The starting design is a nanobody that lays its long CDR3 loop across a mostly helical surface of a GNAT family N-acetyltransferase from Nocardioidaceae. Every structure and binding effect described here is computed, not measured.

Target: MSTRLATGADLPTLASVLGEAFADYPWTRWTLPGDGRLARLTEIQGVYLAHAAAHGGRVWTTPELDAVAVLIPTSLPDPSPEVGERIVALHGDGWQRLVEHEVAIGPRRPEADWLLATVGVDPAQQGRGLGTTVLEAALADLGDARVLLETSSEANVRLYERLGFRVVEQVESAGPDVWIMLR

Starting nanobody: QVQLQESGGGLVQAGGSLRVSCAASGRTDGIIGIAWFRQAPGKEREFLAAMSFSGNTNYGDSVRGRFTISRDYAKNSVDLQLDGLRPEDTAVYYCAALILRMPGGFFIFRFYWGQGTQVTVSS

Folding the sequences together gives this model.
Amino acid sequence: MSTRLATGADLPTLASVLGEAFADYPWTRWTLPGDGRLARLTEIQGVYLAHAAAHGGRVWTTPELDAVAVLIPTSLPDPSPEVGERIVALHGDGWQRLVEHEVAIGPRRPEADWLLATVGVDPAQQGRGLGTTVLEAALADLGDARVLLETSSEANVRLYERLGFRVVEQVESAGPDVWIMLR
Amino acid sequence: QVQLQESGGGLVQAGGSLRVSCAASGRTDGIIGIAWFRQAPGKEREFLAAMSFSGNTNYGDSVRGRFTISRDYAKNSVDLQLDGLRPEDTAVYYCAALILRMPGGFFIFRFYWGQGTQVTVSS
Repeated sequence: MSTRLATGADLPTLASVLGEAFADYPWTRWTLPGDGRLARLTEIQGVYLAHAAAHGGRVWTTPELDAVAVLIPTSLPDPSPEVGERIVALHGDGWQRLVEHEVAIGPRRPEADWLLATVGVDPAQQGRGLGTTVLEAALADLGDARVLLETSSEANVRLYERLGFRVVEQVESAGPDVWIMLR
Repeated sequence: QVQLQESGGGLVQAGGSLRVSCAASGRTDGIIGIAWFRQAPGKEREFLAAMSFSGNTNYGDSVRGRFTISRDYAKNSVDLQLDGLRPEDTAVYYCAALILRMPGGFFIFRFYWGQGTQVTVSS
């Protein structure tokens, strides 16, 4: 099973993969109320991928574009205000939940060198080890660097533990519980 | 970097009104909006309202219908109008500048906080 870094041409397809993978994720259901959630989520993921790829993020994928892992440096520049307004609009009435999330989680976030930002697999291709494949590629060659992730999926905590992460905190909030993990 | 100055706090009787204002200066590129919070003694900071500079607004449930966030172009501020004040609204009121961040696969906001303005509501 091979992996490669995504090109700019790949990003719309990978945004669709992430949109489908996270359509029913607890965070998505909490922050994106209202109609058209899949389309809005897909556009949000496209904005995320584009910014990450343009500014030193690493977007790992497979030749078939059916899995994606995103690793970003903690030094990644903040998005522009124009991007911010687009993200607010895409969240609709849910955008205050992004504000509430930071109040709960921000003080608890440890220092790290990298963030394992997201991992998604085309739902039609799950159960084939593709997620592990792109995760292993993303985590390769990081040496002693500290890698942080946040997940609202208790099932995925075991996957990340097998990759050398450990839970540093489980945080309760108005939204879904979040496991903060560090490697 | 960015400097936020709250004003408009003070002492008011129950049932009264106040307007608190938040002016931003210094480095303001990157800020997409302003949020208002409050903190009563012994309690956590509570979200009250937020406004993006394009005009999108949201309100906390406890203050919906009583507080109104707006932009004052003459003062170049984001204000929170506090109506129907009750003694339990007594708190330090903080504004926060909102900057979009991308930690952990999702968009969130990071805050730059002002110093706060005291609102005291007497019975």

Numbering runs sequentially along each chain, without an antibody scheme. In CDR3, L100, M102 and F107 cover a largely hydrophobic target patch that includes Y48, P79 and I87, while R101 and R110 form salt bridges with the target's D78. The binder's F109 and F111, with framework residues F37 and F47, lie along the target helix from W95 to V103. CDR2 residues S52, F53 and S54 hydrogen bond to the target's E85.

The first swap is G105→Y in CDR3, and predicted binding is unchanged. Tyrosine keeps the backbone hydrogen bond to the target's A117 and reaches T118 and E150, but gives up glycine's bond to Y48. The gains and losses may cancel, and the starting sequence remains the working design.

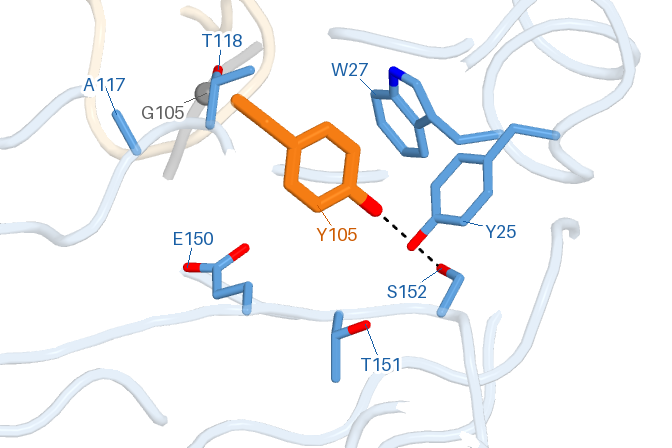
G105→Y, with the old side chain gray, the new one orange, and target residues including A117, T118 and E150 blue. Here and below, any dashes link polar atoms that lie close in one sampled model; some don't hold up in repeat predictions, and the text doesn't count them.

With P103→A, also in CDR3, predicted binding is improved. Proline rested against the target's R109, whereas alanine takes over from the binder's M102 in making a backbone hydrogen bond to the target's Y48. The binder's G105 also gains a bond to the target's Q45. Removing proline's ring frees a backbone NH and probably lets the loop settle better. This becomes the working design.

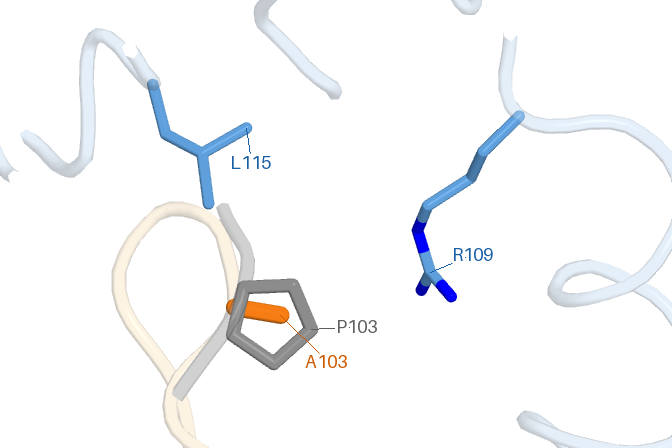
P103→A beside the target's R109 and L115.

G30→S in CDR1 is predicted to be tolerated, with no gain. Either residue only grazes the target's P81, and glycine stays.

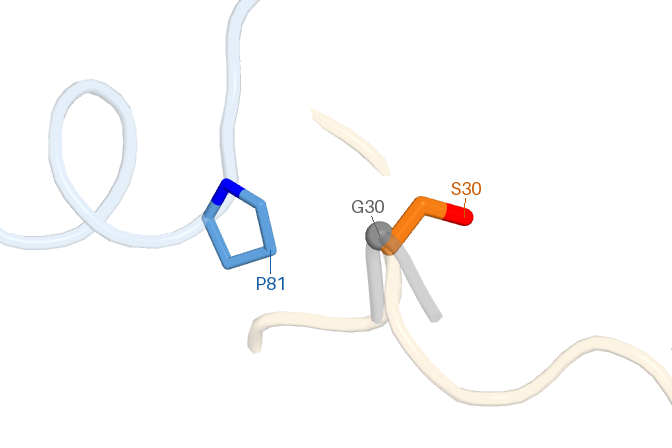
G30→S near the target's P81.

The next design combines I99→V + F107→Y + F109→H + F111→H in CDR3, and predicted affinity is far lower. The nanobody shifts its pose. Residue 107 leaves the target's hydrophobic patch around I44, Y48 and I87 for E102, valine scarcely reaches D78, and neither histidine finds a steady partner. Making three phenylalanines more polar plausibly undermines the interface, though no single swap can be blamed. None is kept.

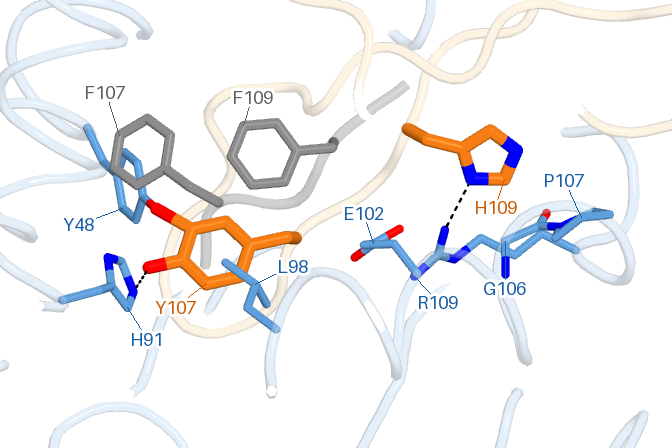
F107→Y and F109→H, with target residues including Y48, H91, L98 and E102.

A50→R in CDR2 makes the modelled interaction weaker. Arginine still touches the target's W95, but the binder's N56 and N58 lose their respective contacts with the target's V88 and Q96. A long, charged side chain may crowd its neighbours here, so alanine remains.

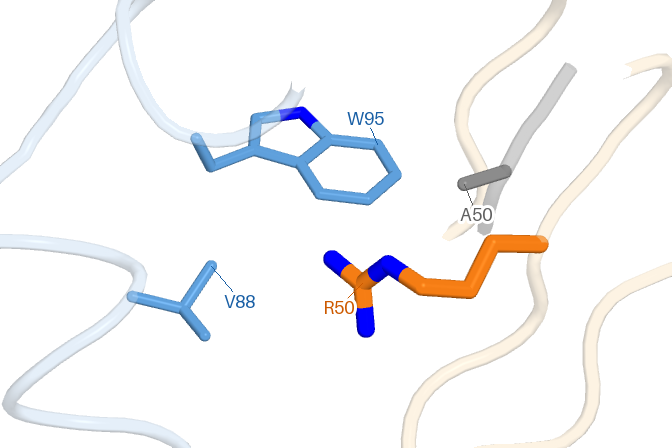
A50→R with the target's V88 and W95.

F111→W in CDR3 is predicted to be severely damaging. Tryptophan meets the same target residues as phenylalanine, V99, E102 and V103, while the binder's A103 loses its hydrogen bond to the target's Y48. The larger ring may displace the loop, but the contacts hardly explain so large a drop. The swap is discarded.

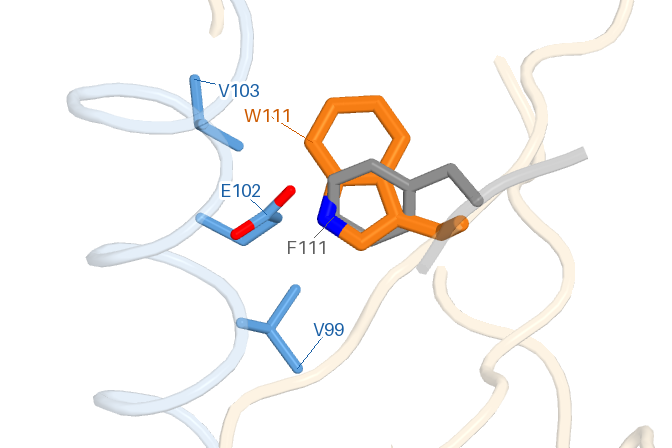
F111→W against the target's V99, E102 and V103.

For S52→P + L98→A + M102→I + F111→Y, spanning CDR2 and CDR3, predicted binding is sharply reduced. Proline has no hydroxyl to offer the target's E85, and the binder's S54 loses its bonds to that glutamate too. Alanine falls short of the target's W95 and V99, isoleucine trades A52 and P79 for I72, and tyrosine retains only V99. Any of these losses could contribute, and the working design stands.

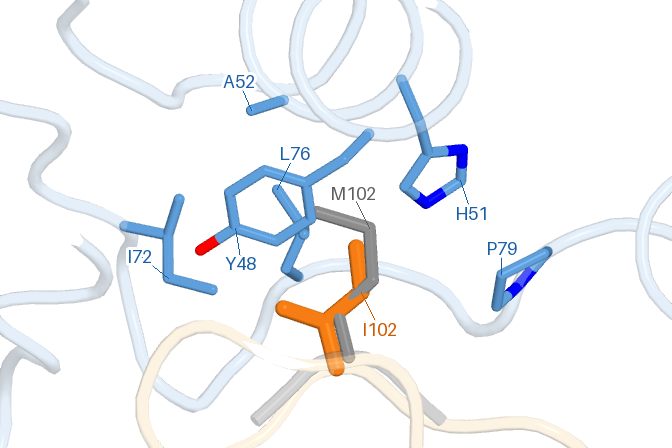
M102→I among the target's Y48, H51, A52, I72, L76 and P79.

A50→G leaves predicted affinity about the same. Contact with the target's W95 fades, suggesting that alanine's methyl group contributes little. The swap is not carried forward.

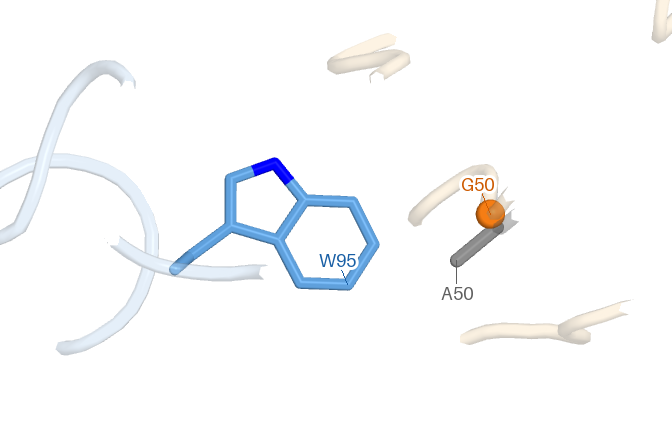
A50→G next to the target's W95.

With F107→G in CDR3, the modelled interaction gets weaker. The ring had nestled among the target's I44, V47, Y48, P79 and I87. Glycine offers only a backbone hydrogen bond to Y48, while the binder's A103 and G105 lose theirs. Leaving this hydrophobic patch uncovered is the likely cost, and phenylalanine stays.

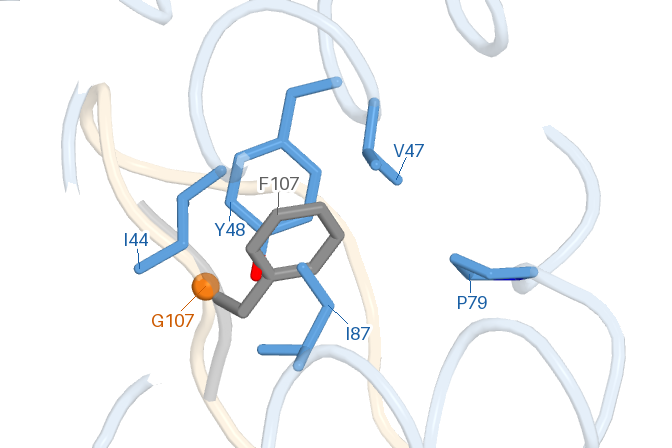
F107→G with the target's I44, V47, Y48, P79 and I87.

F111→I is predicted to be advantageous. Isoleucine keeps contact with the target's E102 but not V99 or V103, and the binder's F47 also lets go of V99. The contacts do not explain the gain, although alongside the tryptophan result it suggests that less bulk suits this position. I111 joins the working design.

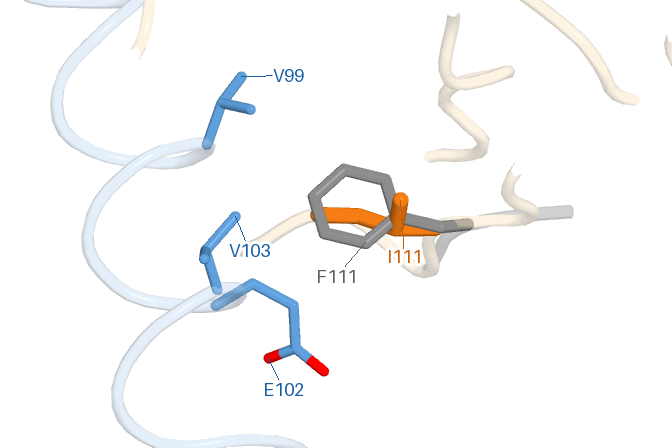
F111→I alongside the target's V99, E102 and V103.

After N58→A in CDR2, predicted binding is unchanged. Alanine still touches the target's Q96 but loses W95 and a hydrogen bond to the backbone of D93. That bond may be worth little in competition with water. The working design keeps asparagine.

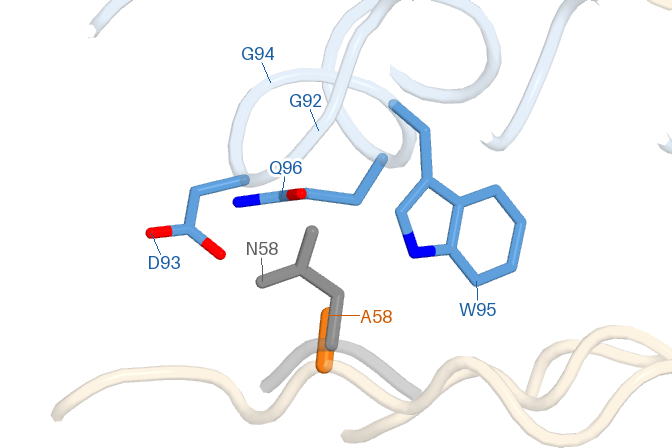
N58→A beside the target stretch from G92 to Q96.

G104→V in CDR3 makes no clear difference to predicted affinity. Glycine only skimmed the surface, while valine sits against the target's L115, A117, L149 and E150. Nearby, the binder's M102 exchanges the target's P79 for I72. More contact does not automatically help, and the swap is set aside.

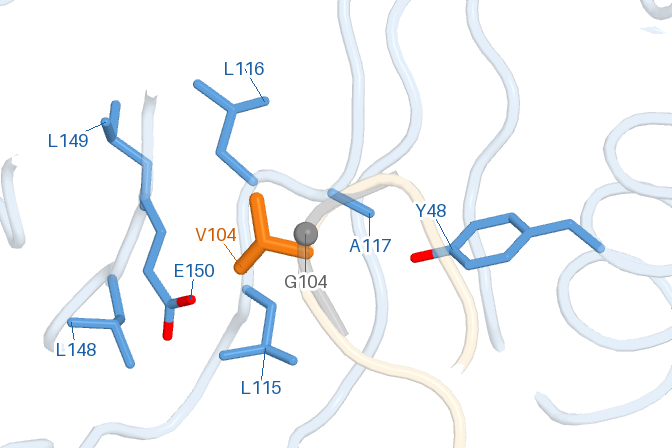
G104→V with target residues including L115, A117, L149 and E150.

With I32→T in CDR1, the modelled interaction gets stronger. Isoleucine lay against the target's P81 and G84, and threonine lies against G84 and E85. Elsewhere, the binder's S52 picks up the target's V88, and the binder's I108 reaches the target's H101 and E102. A smaller, polar side chain is probably a better neighbour for the charged E85. T32 is carried forward.

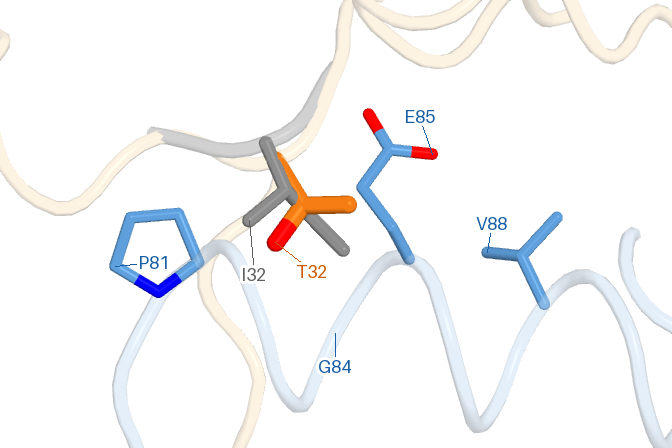
I32→T near the target's P81, G84, E85 and V88.

M102→L in CDR3 is predicted to be tolerated, without benefit. Leucine covers the target's Y48, H51, A52, L76 and P79 as methionine did, missing only I72. Either hydrophobic side chain seems adequate, and the working design is left as it is.

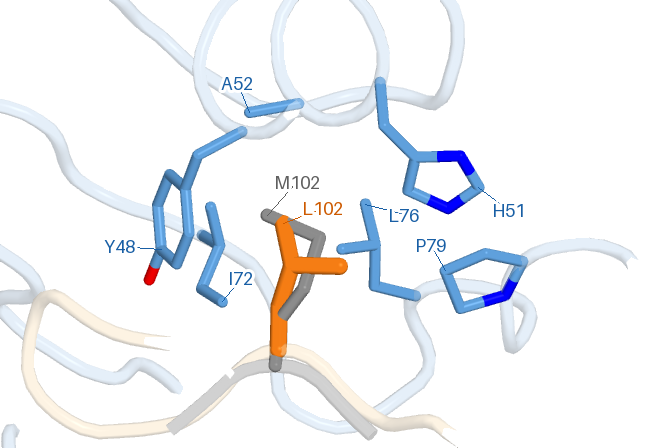
M102→L amid the target's Y48, H51, A52, I72, L76 and P79.

N56→D + L100→I + F107→L + R110→K, across CDR2 and CDR3, gives a much lower predicted affinity. Aspartate loses the target's V88, isoleucine slips off V83 and I87, and leucine leaves I44, V47 and P79 for H91 and L98. Lysine preserves the salt bridge to the target's D78, but the binder's S52 loses its bond to the target's E85. A poorer hydrophobic fit may be responsible, though the effects cannot be separated. All four swaps are dropped.

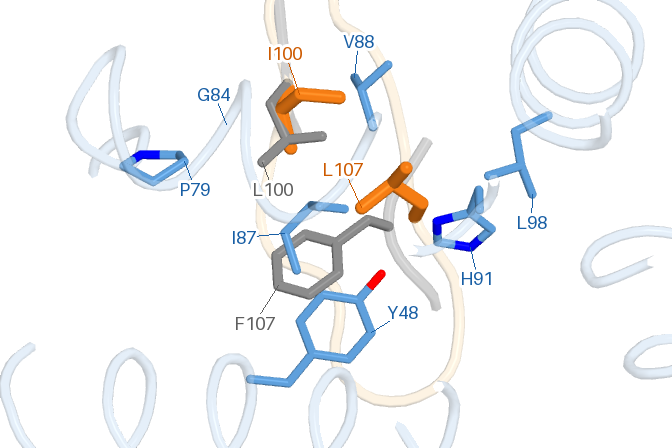
F107→L and L100→I, with target residues including Y48, P79, I87 and H91.

F53→K in CDR2 reduces predicted binding. One might expect lysine to pair with the target's E85, yet it hardly reaches it, and both the backbone hydrogen bond from position 53 and the bond from the binder's S52 disappear. Phenylalanine may help hold this turn in shape, and it is retained.

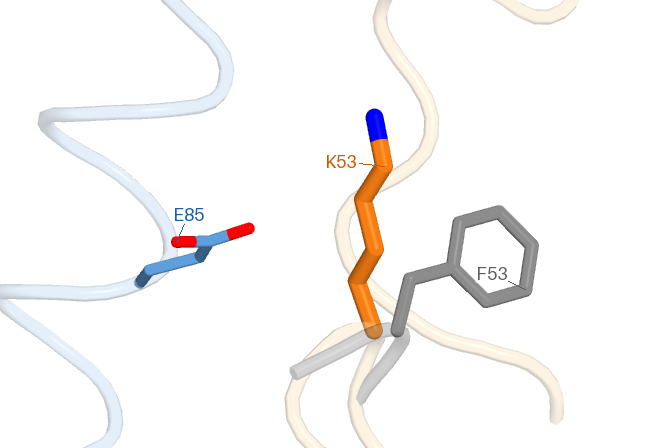
F53→K by the target's E85.

With S52→T + N58→A + M102→L + I111→H, across CDR2 and CDR3, predicted affinity is higher. Threonine keeps the hydrogen bond to the target's E85 and now also leans against it. Histidine touches the target's V99, E102 and V103, as isoleucine does by this stage, and adds a hydrogen bond to the backbone of V99. Alanine again gives up the target's D93, and leucine I72. New backbone bonds link the binder's T57 and F109 to the target's W95 and L98, respectively. Since N58→A and M102→L were neutral alone, the other two swaps are plausible contributors, but neither is isolated. All four are kept.

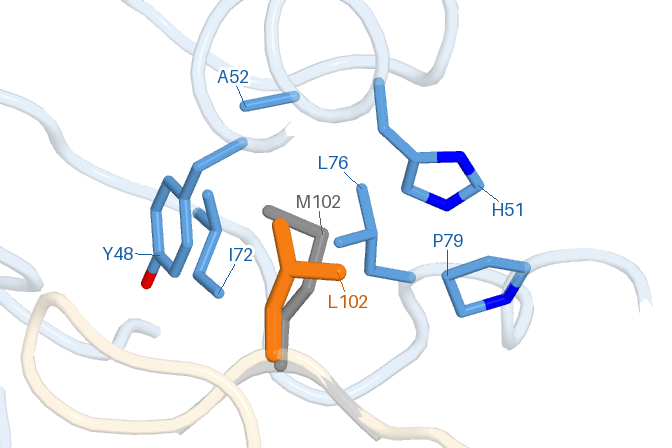
M102→L in the combined design, with target residues including Y48, H51, L76 and P79.

This last design is the best overall, with predicted binding greatly improved over the start. It carries I32→T + S52→T + N58→A + M102→L + P103→A + F111→H.

Final nanobody: QVQLQESGGGLVQAGGSLRVSCAASGRTDGITGIAWFRQAPGKEREFLAAMTFSGNTAYGDSVRGRFTISRDYAKNSVDLQLDGLRPEDTAVYYCAALILRLAGGFFIFRHYWGQGTQVTVSS

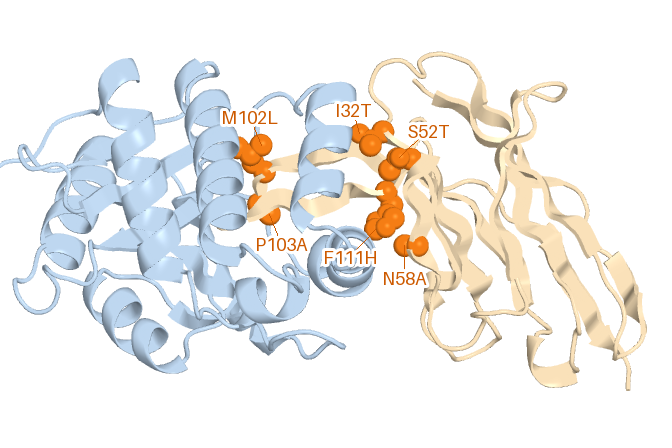
The final complex, with the target pale blue, the binder pale orange, and side chains that differ from the start as orange spheres.

For this target, the predictions favor a hydrophobic CDR3 core. That means L100, methionine or leucine at 102, and F107 over the target's Y48, P79 and I87 region, with F109 against the target's L98 and V99. Alanine is preferred to proline at binder position 103, where the backbone can bond to the target's Y48. Position 111 does better with isoleucine than with phenylalanine, and histidine fits in the final combination, although it also appeared in a much weaker one.

Around that core, the predictions favor threonine at binder position 32 and small hydroxyl side chains at 52 and 54 beside the target's E85, along with a small residue at 50 facing the target's W95. The best design also keeps the binder's R101 and R110 paired with the target's D78. The swaps to avoid are arginine at 50, lysine at 53, tryptophan at 111, removal of the ring at 107, and combinations that disturb several hydrophobic anchors or break the hydrogen bonds to E85.